Student: The target is dihydrofolate reductase, with this sequence: MQRKMILAMDLDGCIGKDDGLPWRLRADMLRFKRLTIGDGNNAVLMGRTTWESLPEAYRPLENRLNIVVSRNQEYALQEANVSSSIENGLFIAEENQSDICWIIGGANVYEQCRELVDEIHVTMVQTNQSGEIRVGLFSENDWEKEIVETVPSDDKNEHETTYVILRRKS

The starting binder is this minibinder: SSEENKQIIKQLKRNLKRIMKRIKIFMKDPDDPENRRKIKKFKDKGEKILKKILERSGNGRSPEIKKLAKEFKKLLKQ

The predicted pose of the binder on its target:
């Protein structure tokens, strides 16, 4: 099973704010869906806050094994798989024969998984100071960078974005 | 623990049902080479999941597990 991370971040490492995403990026949302679904045998792993931020129409994320990490032993869901830890969440994905487990947030989950993933799919949003929720930047000393595409801003994409794949150097 | 094992079995059953739905979708156009590849892949994945369900159940089978196994095996023959 491969382990991959996917996120959108601004130039300062912002991934969100208290009310959700600081931007609307239709191209990024479509890419997220396409990449995380793949052939339809992937898992998505997220924290409780990220799960609860999804609109009800998108819970669970369709055609993907949904795994929600919560340290609260009483937290239970009907439509998703609750795990007490990231490690146990990855085990659930492996036991379910997932091709890829996609790490999809939030900030604490991203930071805990930095050393666990093979690839990071980053949408670099060409703005800054977008909100309070941040992750550390990715050093070019640790990651080989492939620039895949740039999407200009328009009526459905508030900012220009650059889609980048990071692969661990070693 | 017995409670952790029950949760794992529940998760495996849910995913096997999802895999079966995906196979049925690809079987709508089985002559497409990409769909043939996906059908084979998902059948192989589903067989491994069913094996894990049966192993974790310790050969004791609820009526639900027996029904699910029968439904999946029928799908494999299509």
């Amino acid at each position: 099973m491969q382990r991959k991370m996917i996120l959108a971040m601004d130039l300062d490492g912002c991934i969100g704010k208290d009310d959700g995403l600081p931007w609307r990026l239709r191209a990024d949302m479509l890419r997220f869906k396409r990449l995380t679904i793949g052939d339809g045998n992937n898992a998505v792993l997220m924290g409780r806050t990220t799960w609860e931020s999804l609109p009800e129409a998108y819970r669970p994320l369709e055609n993907r094994l949904n795994i929600v990490v919560s340290r609260n032993q009483e937290y239970a869901l009907q439509e998703a798989n609750v795990s007490s830890s990231i490690e146990n969440g990855l085990f659930i994905a492996e036991e379910n024969q997932s091709d890829i487990c996609w790490i999809i947030g939030g900030a604490n989950v991203y930071e805990q998984c930095r050393e666990l993933v093979d690839e990071i799919h980053v949408t670099m949003v060409q703005t800054n100071q977008s909100g309070e929720i941040r992750v550390g930047l990715f050093s070019e000393n640790d990651w080989e960078k492939e620039i895949v595409e740039t999407v200009p801003s328009d009526d459905k994409n508030e900012h220009e974005t650059t889609y980048v794949i990071l692969r661990r150097k070693s | 623990s017995s409670e952790e094992n029950k949760q794992i079995i529940k998760q495996l059953k849910r995913n096997l049902k999802r895999i079966m739905k995906r196979i049925k979708i690809f079987m709508k156009d089985p002559d497409d080479p990409e769909n043939r590849r996906k059908i084979k892949k998902f059948k192989d994945k589903g067989e491994k999941i069913l094996k894990k369900i049966l192993e974790r159940s310790g050969n004791g089978r609820s009526p639900e597990i027996k029904k699910l196994a029968k439904e999946f095996k029928k799908l494999l023959k299509q």

Tutor: Every structure here, and every gain, loss or tie, is a computational estimate rather than a measurement.

Student: Does Leu12 to Ile leave the binder's affinity intact?

Tutor: No, predicted affinity drops sharply. Leu12, in the binder's first helix, rests against the target's Asn96, whereas the Ile variant cannot be placed reliably on the target. Isoleucine branches closer to the backbone, which may disturb the helix or its packing. The starting design remains the incumbent.

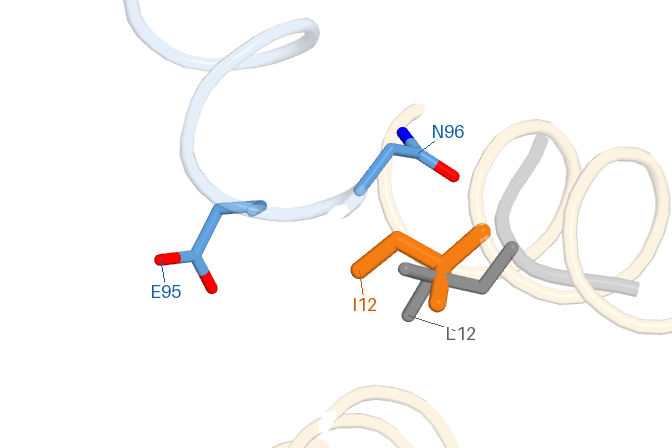
Leu12 to Ile near the target's Glu95 and Asn96, with the old side chain gray, the new one orange and target residues blue. Only one of the repeated predictions is pictured each time, with dashes for its possible hydrogen bonds; the text counts only contacts that most of the models share.

Student: I need a binder at least as good as the incumbent. Does Arg22 to Gln clear that bar?

Tutor: Yes, it roughly matches it in the predictions. Arg22, in the first helix, only grazes the target's Asp39, Gly40 and Asn63. Glutamine hydrogen-bonds to Asn63, but with no clear gain, so the incumbent stays.

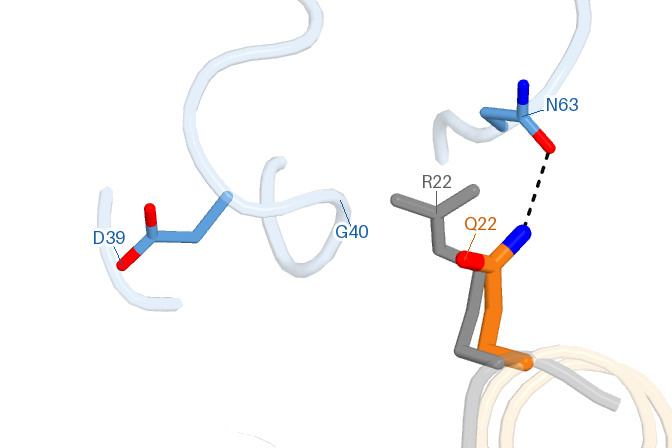
Arg22 to Gln, with the target's Asp39, Gly40 and Asn63.

Student: What would you expect Lys45 to Ile to do to binding strength, if anything?

Tutor: Probably strengthen it. Lys45, in the second helix, lies against the target's Gln97, hydrogen-bonds to its backbone and forms a salt bridge with Asp99. Isoleucine trades the polar bonds for packing against Asn41 and Gln97. Elsewhere, the binder's Phe42 leaves Asp39 and its Ile49 leaves Gln97. The new packing may outweigh these losses, and this variant becomes the incumbent.

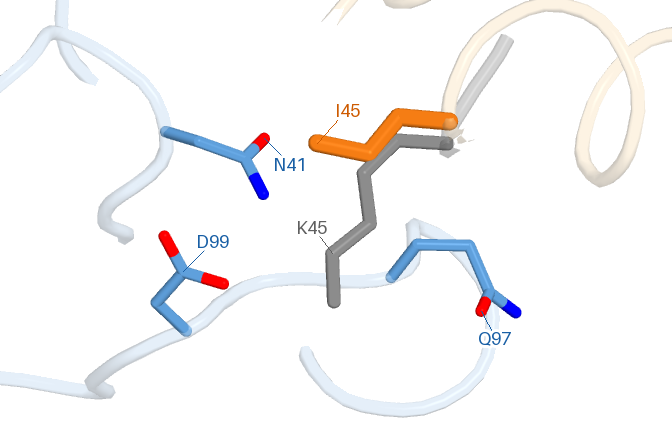
Lys45 to Ile, with the target's Asn41, Gln97 and Asp99.

Student: Evaluate Phe26 to Trp: better binder, worse binder, or equivalent?

Tutor: Equivalent, as modelled. Either ring at this first-helix position merely brushes the target's Asp39, so the extra bulk seems to find nothing to grip. Phe26 stays.

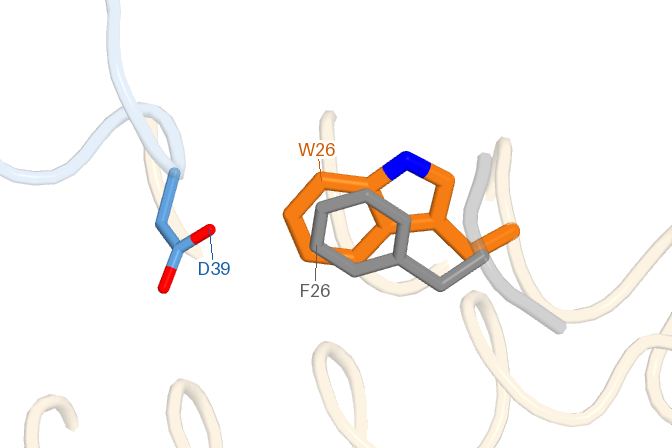
Phe26 to Trp beside the target's Asp39.

Student: With Ile45 in place, does Arg22 to Gln leave affinity intact?

Tutor: Predicted affinity actually increases. Arg22 now leans on the target's Asn63, and glutamine again forms a hydrogen bond there, as suits a pair of amides. The binder's Phe42 also regains Asp39. That recovery could be why a previously neutral edit helps here. Gln22 joins the incumbent.

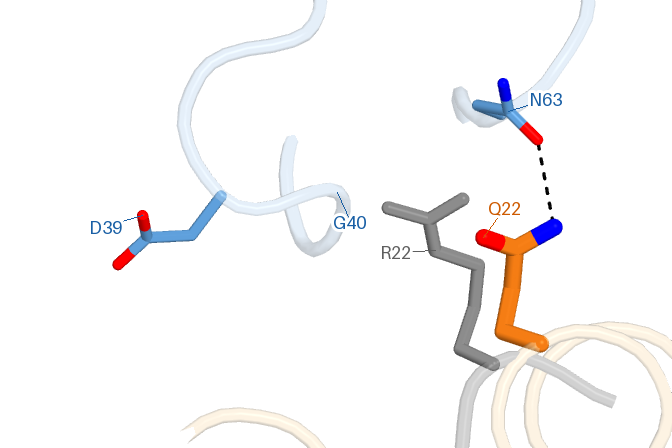
Arg22 to Gln, with the target's Asp39, Gly40 and Asn63.

Student: Is the Lys38 to Leu variant at least as good as the incumbent?

Tutor: Yes, it is predicted to be about level. Both side chains pack against the target's Asp39 from the second helix. The binder's Glu34 no longer sits near that like charge, but its Phe42 loses contact with Asp39, and these effects may cancel. Lys38 is kept.

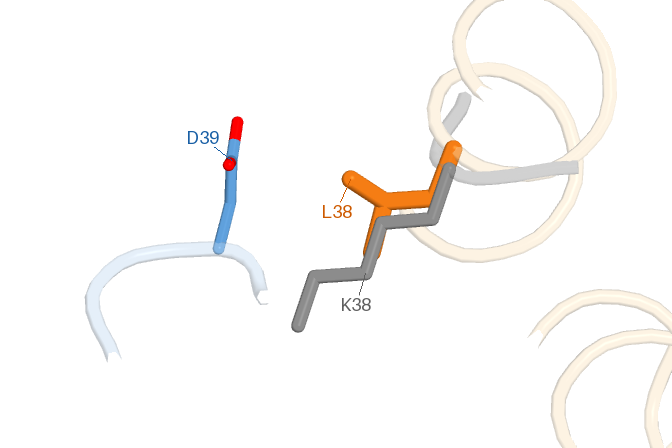
Lys38 to Leu beside the target's Asp39.

Student: How would you expect Lys52 to Gln to affect binding?

Tutor: It probably weakens it. Lys52, in the second helix, lies along the target's helical Glu95 and makes a salt bridge to it. Neutral glutamine hardly reaches Glu95, suggesting that this spot needs a long, positive side chain. The incumbent stands.

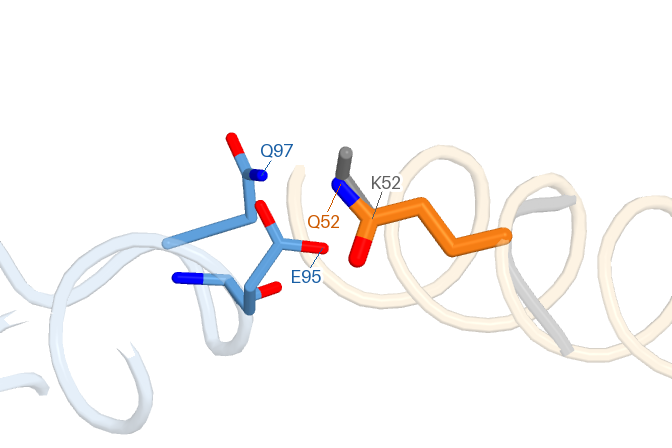
Lys52 to Gln, with the target's Glu95 and Gln97.

Student: And Arg56 to Lys: better, worse, or equivalent?

Tutor: Equivalent, by the predictions. One turn further along that helix, either residue forms a salt bridge with the target's Glu95, so the two positive groups appear interchangeable. Arg56 stays.

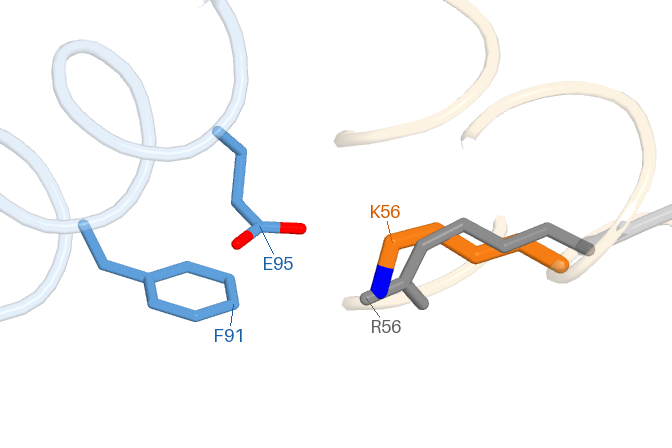
Arg56 to Lys, with the target's Phe91 and Glu95.

Student: Does affinity stay intact with Lys48 to Ile?

Tutor: It actually rises in the model. Both residues pack against the target's Gln97 from the second helix. With Ile48, the binder's Ile45 gains contact with Gln97 and its Lys52 hydrogen-bonds to the backbone of Glu95, though its Phe42 slips off Asp39. A compact nonpolar side chain may seat this stretch more snugly. This is the new incumbent.

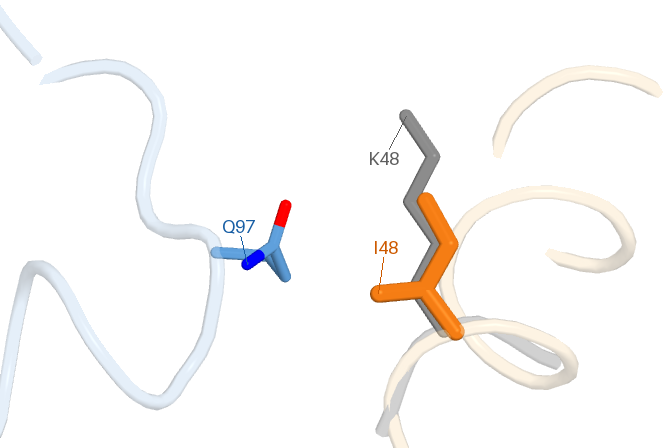
Lys48 to Ile beside the target's Gln97.

Student: I still need to match the incumbent. Does Ile45 to Lys clear that bar?

Tutor: No, it is predicted to fall far short. Lysine recovers its backbone hydrogen bond to the target's Gln97 and its salt bridge with Asp99, but gives up packing on Asn41. The binder's Lys52 also loses its hydrogen bond to Glu95's backbone. In this setting, the fit of isoleucine seems worth more than the charge pair, so Ile45 stays.

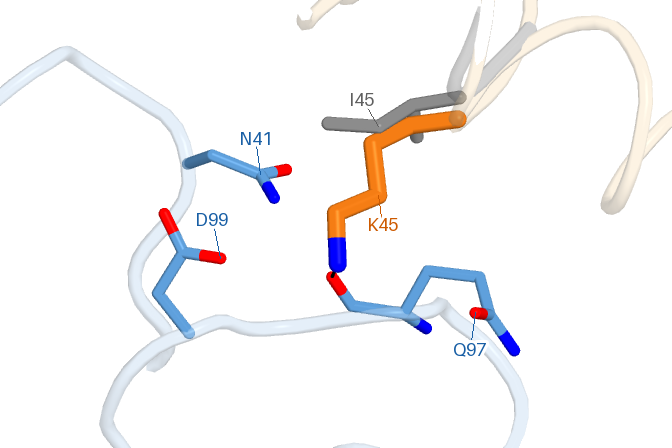
Ile45 to Lys, with the target's Asn41, Gln97 and Asp99.

Student: What would you expect from Arg14 to Ile, Asn15 to Gln and Ile45 to Lys together?

Tutor: Probably stronger binding. In the first helix, Arg14 hydrogen-bonds to the target's Asn81 and the backbone of Gln78 and Ala80, while Ile14 has no lasting contact. Asn15 packs against Leu65 and Asn96 and hydrogen-bonds to the latter. The longer Gln15 leaves Leu65, keeps its packing and backbone bond at Asn96, and adds a hydrogen bond to Asn41. Lys45 again engages Gln97 and Asp99.

Neighbouring binder residues shift too. Gln11 trades the target's Ile92 for Leu65 and a hydrogen bond to Asn81, Arg18 gains Arg64, and Leu12 eases away from Glu95 and Asn96. Since Ile45 to Lys alone does badly, the first-helix edits presumably more than compensate or change what suits position 45, but neither can be singled out. All three enter the incumbent.

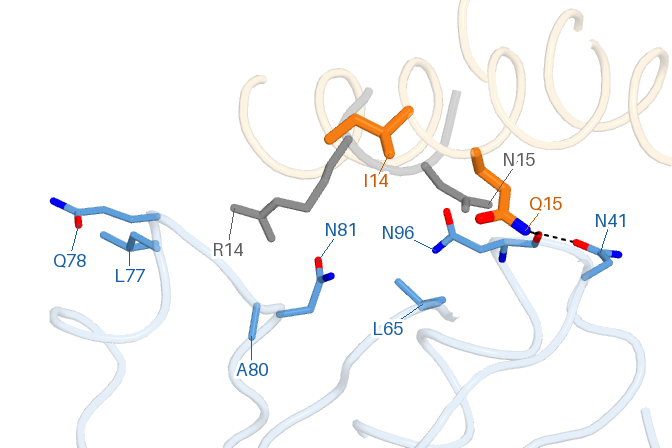
Asn15 to Gln and Arg14 to Ile, with target residues including Asn41, Leu65, Asn81 and Asn96.

Student: Evaluate Phe42 to His: better, worse, or equivalent?

Tutor: A worse binder, as computed. Phe42, in the second helix, covers the target's Asp39 and Asn41. Histidine keeps Asn41 and swaps the Asp39 packing for a backbone hydrogen bond, while the binder's Gln22 loses its own bond to that backbone. The polar ring may simply compete with Gln22 while covering less surface. Phe42 remains.

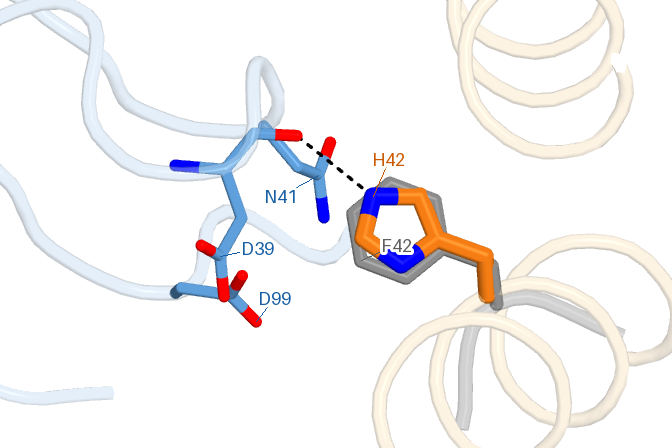
Phe42 to His, with the target's Asp39, Asn41 and Asp99.

Student: Does Leu12 to Ser leave affinity intact?

Tutor: No, predicted affinity falls steeply, and no dependable bound arrangement emerges. Leu12 now only skims the target's Glu95 and Asn96, so its contacts don't explain this. Given the isoleucine result, leucine's particular shape may support the binder's own helices. The incumbent is unchanged.

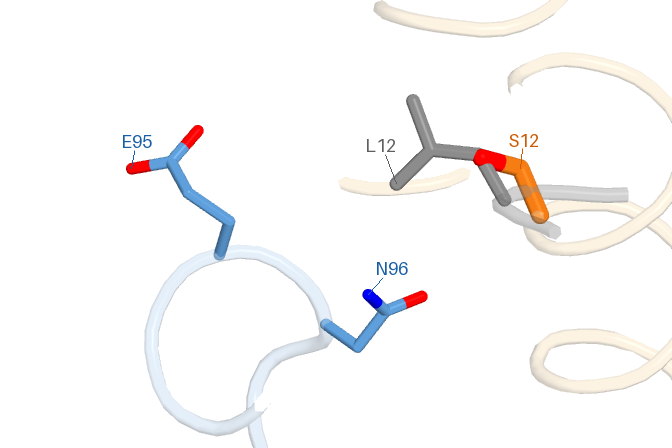
Leu12 to Ser, with the target's Glu95 and Asn96.

Student: Does a variant with Leu12 to Ser, Arg18 to Met and Ala69 to Lys at least match the incumbent?

Tutor: No, it falls well short in the predictions, with no trustworthy placement. In the incumbent, Arg18 packs along the target's Asn63, Arg64 and Leu65 and hydrogen-bonds to Arg64's backbone, which methionine's side chain cannot do. Ala69, in the third helix, has no regular target contact. Ser12 alone produces a similar loss, so the other edits cannot be judged. None is kept.

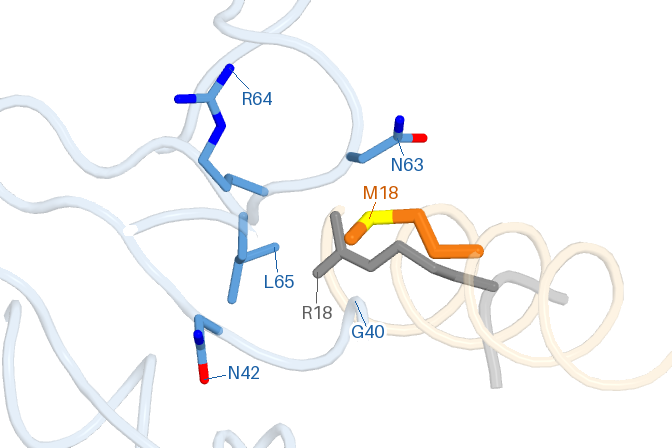
Arg18 to Met, with target residues including Asn63, Arg64 and Leu65.

Student: What would you expect Lys10 to Gln, Leu12 to Ser and Phe26 to Trp to do to binding?

Tutor: Probably weaken it greatly, and the model again cannot position the binder with confidence. In the incumbent's first helix, Lys10 makes no steady contact and Phe26 rests on the target's Asp39. Ser12 is the likely cause, given its effect alone and the earlier tolerance of Trp26. The incumbent holds.

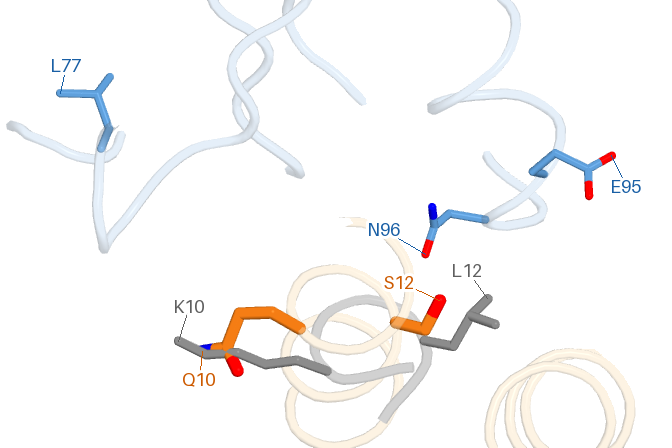
Leu12 to Ser and Lys10 to Gln, with the target's Leu77, Glu95 and Asn96.

Student: Which design is best overall?

Tutor: The incumbent, which has a confidently modelled interface and is predicted to be far better than the start. It carries Arg14 to Ile, Asn15 to Gln, Arg22 to Gln and Lys48 to Ile, with position 45 back at lysine: SSEENKQIIKQLKIQLKRIMKQIKIFMKDPDDPENRRKIKKFKDKGEIILKKILERSGNGRSPEIKKLAKEFKKLLKQ

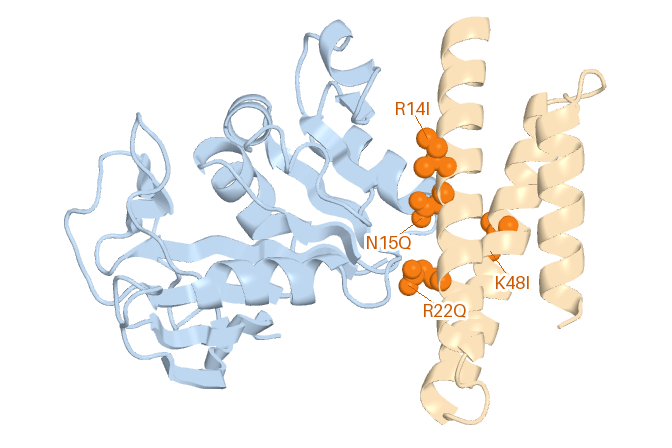
The final complex, with the target pale blue, the binder pale orange and side chains that differ from the start as orange spheres.

Student: So what does this target want from a binder?

Tutor: The predictions favor two helices laid across a polar, acidic, loop-rich surface. On the binder's first helix, they favor hydrogen-bonding side chains: Gln11 facing the target's Asn81, Gln15 bridging Asn41 and Asn96, and Arg18 and Gln22 reaching the backbone of Arg64 and Asp39 respectively.

On the second helix, they favor positive charge opposite acids, especially Lys52 at the target's Glu95, with Lys41 and Lys45 serving the aspartates. Nonpolar side chains supply the packing: Phe42 over Asp39 and Asn41, and Ile48 and Ile49 against Gln97. Binder position 45 depends on context, with isoleucine preferred alongside the original Arg14 and Asn15. Positions 26, 38 and 56 tolerate the swaps tried.

The predictions argue against neutralizing the binder's Lys52, putting histidine at 42 and, most strongly, replacing Leu12 with isoleucine or serine, however little it touches the target.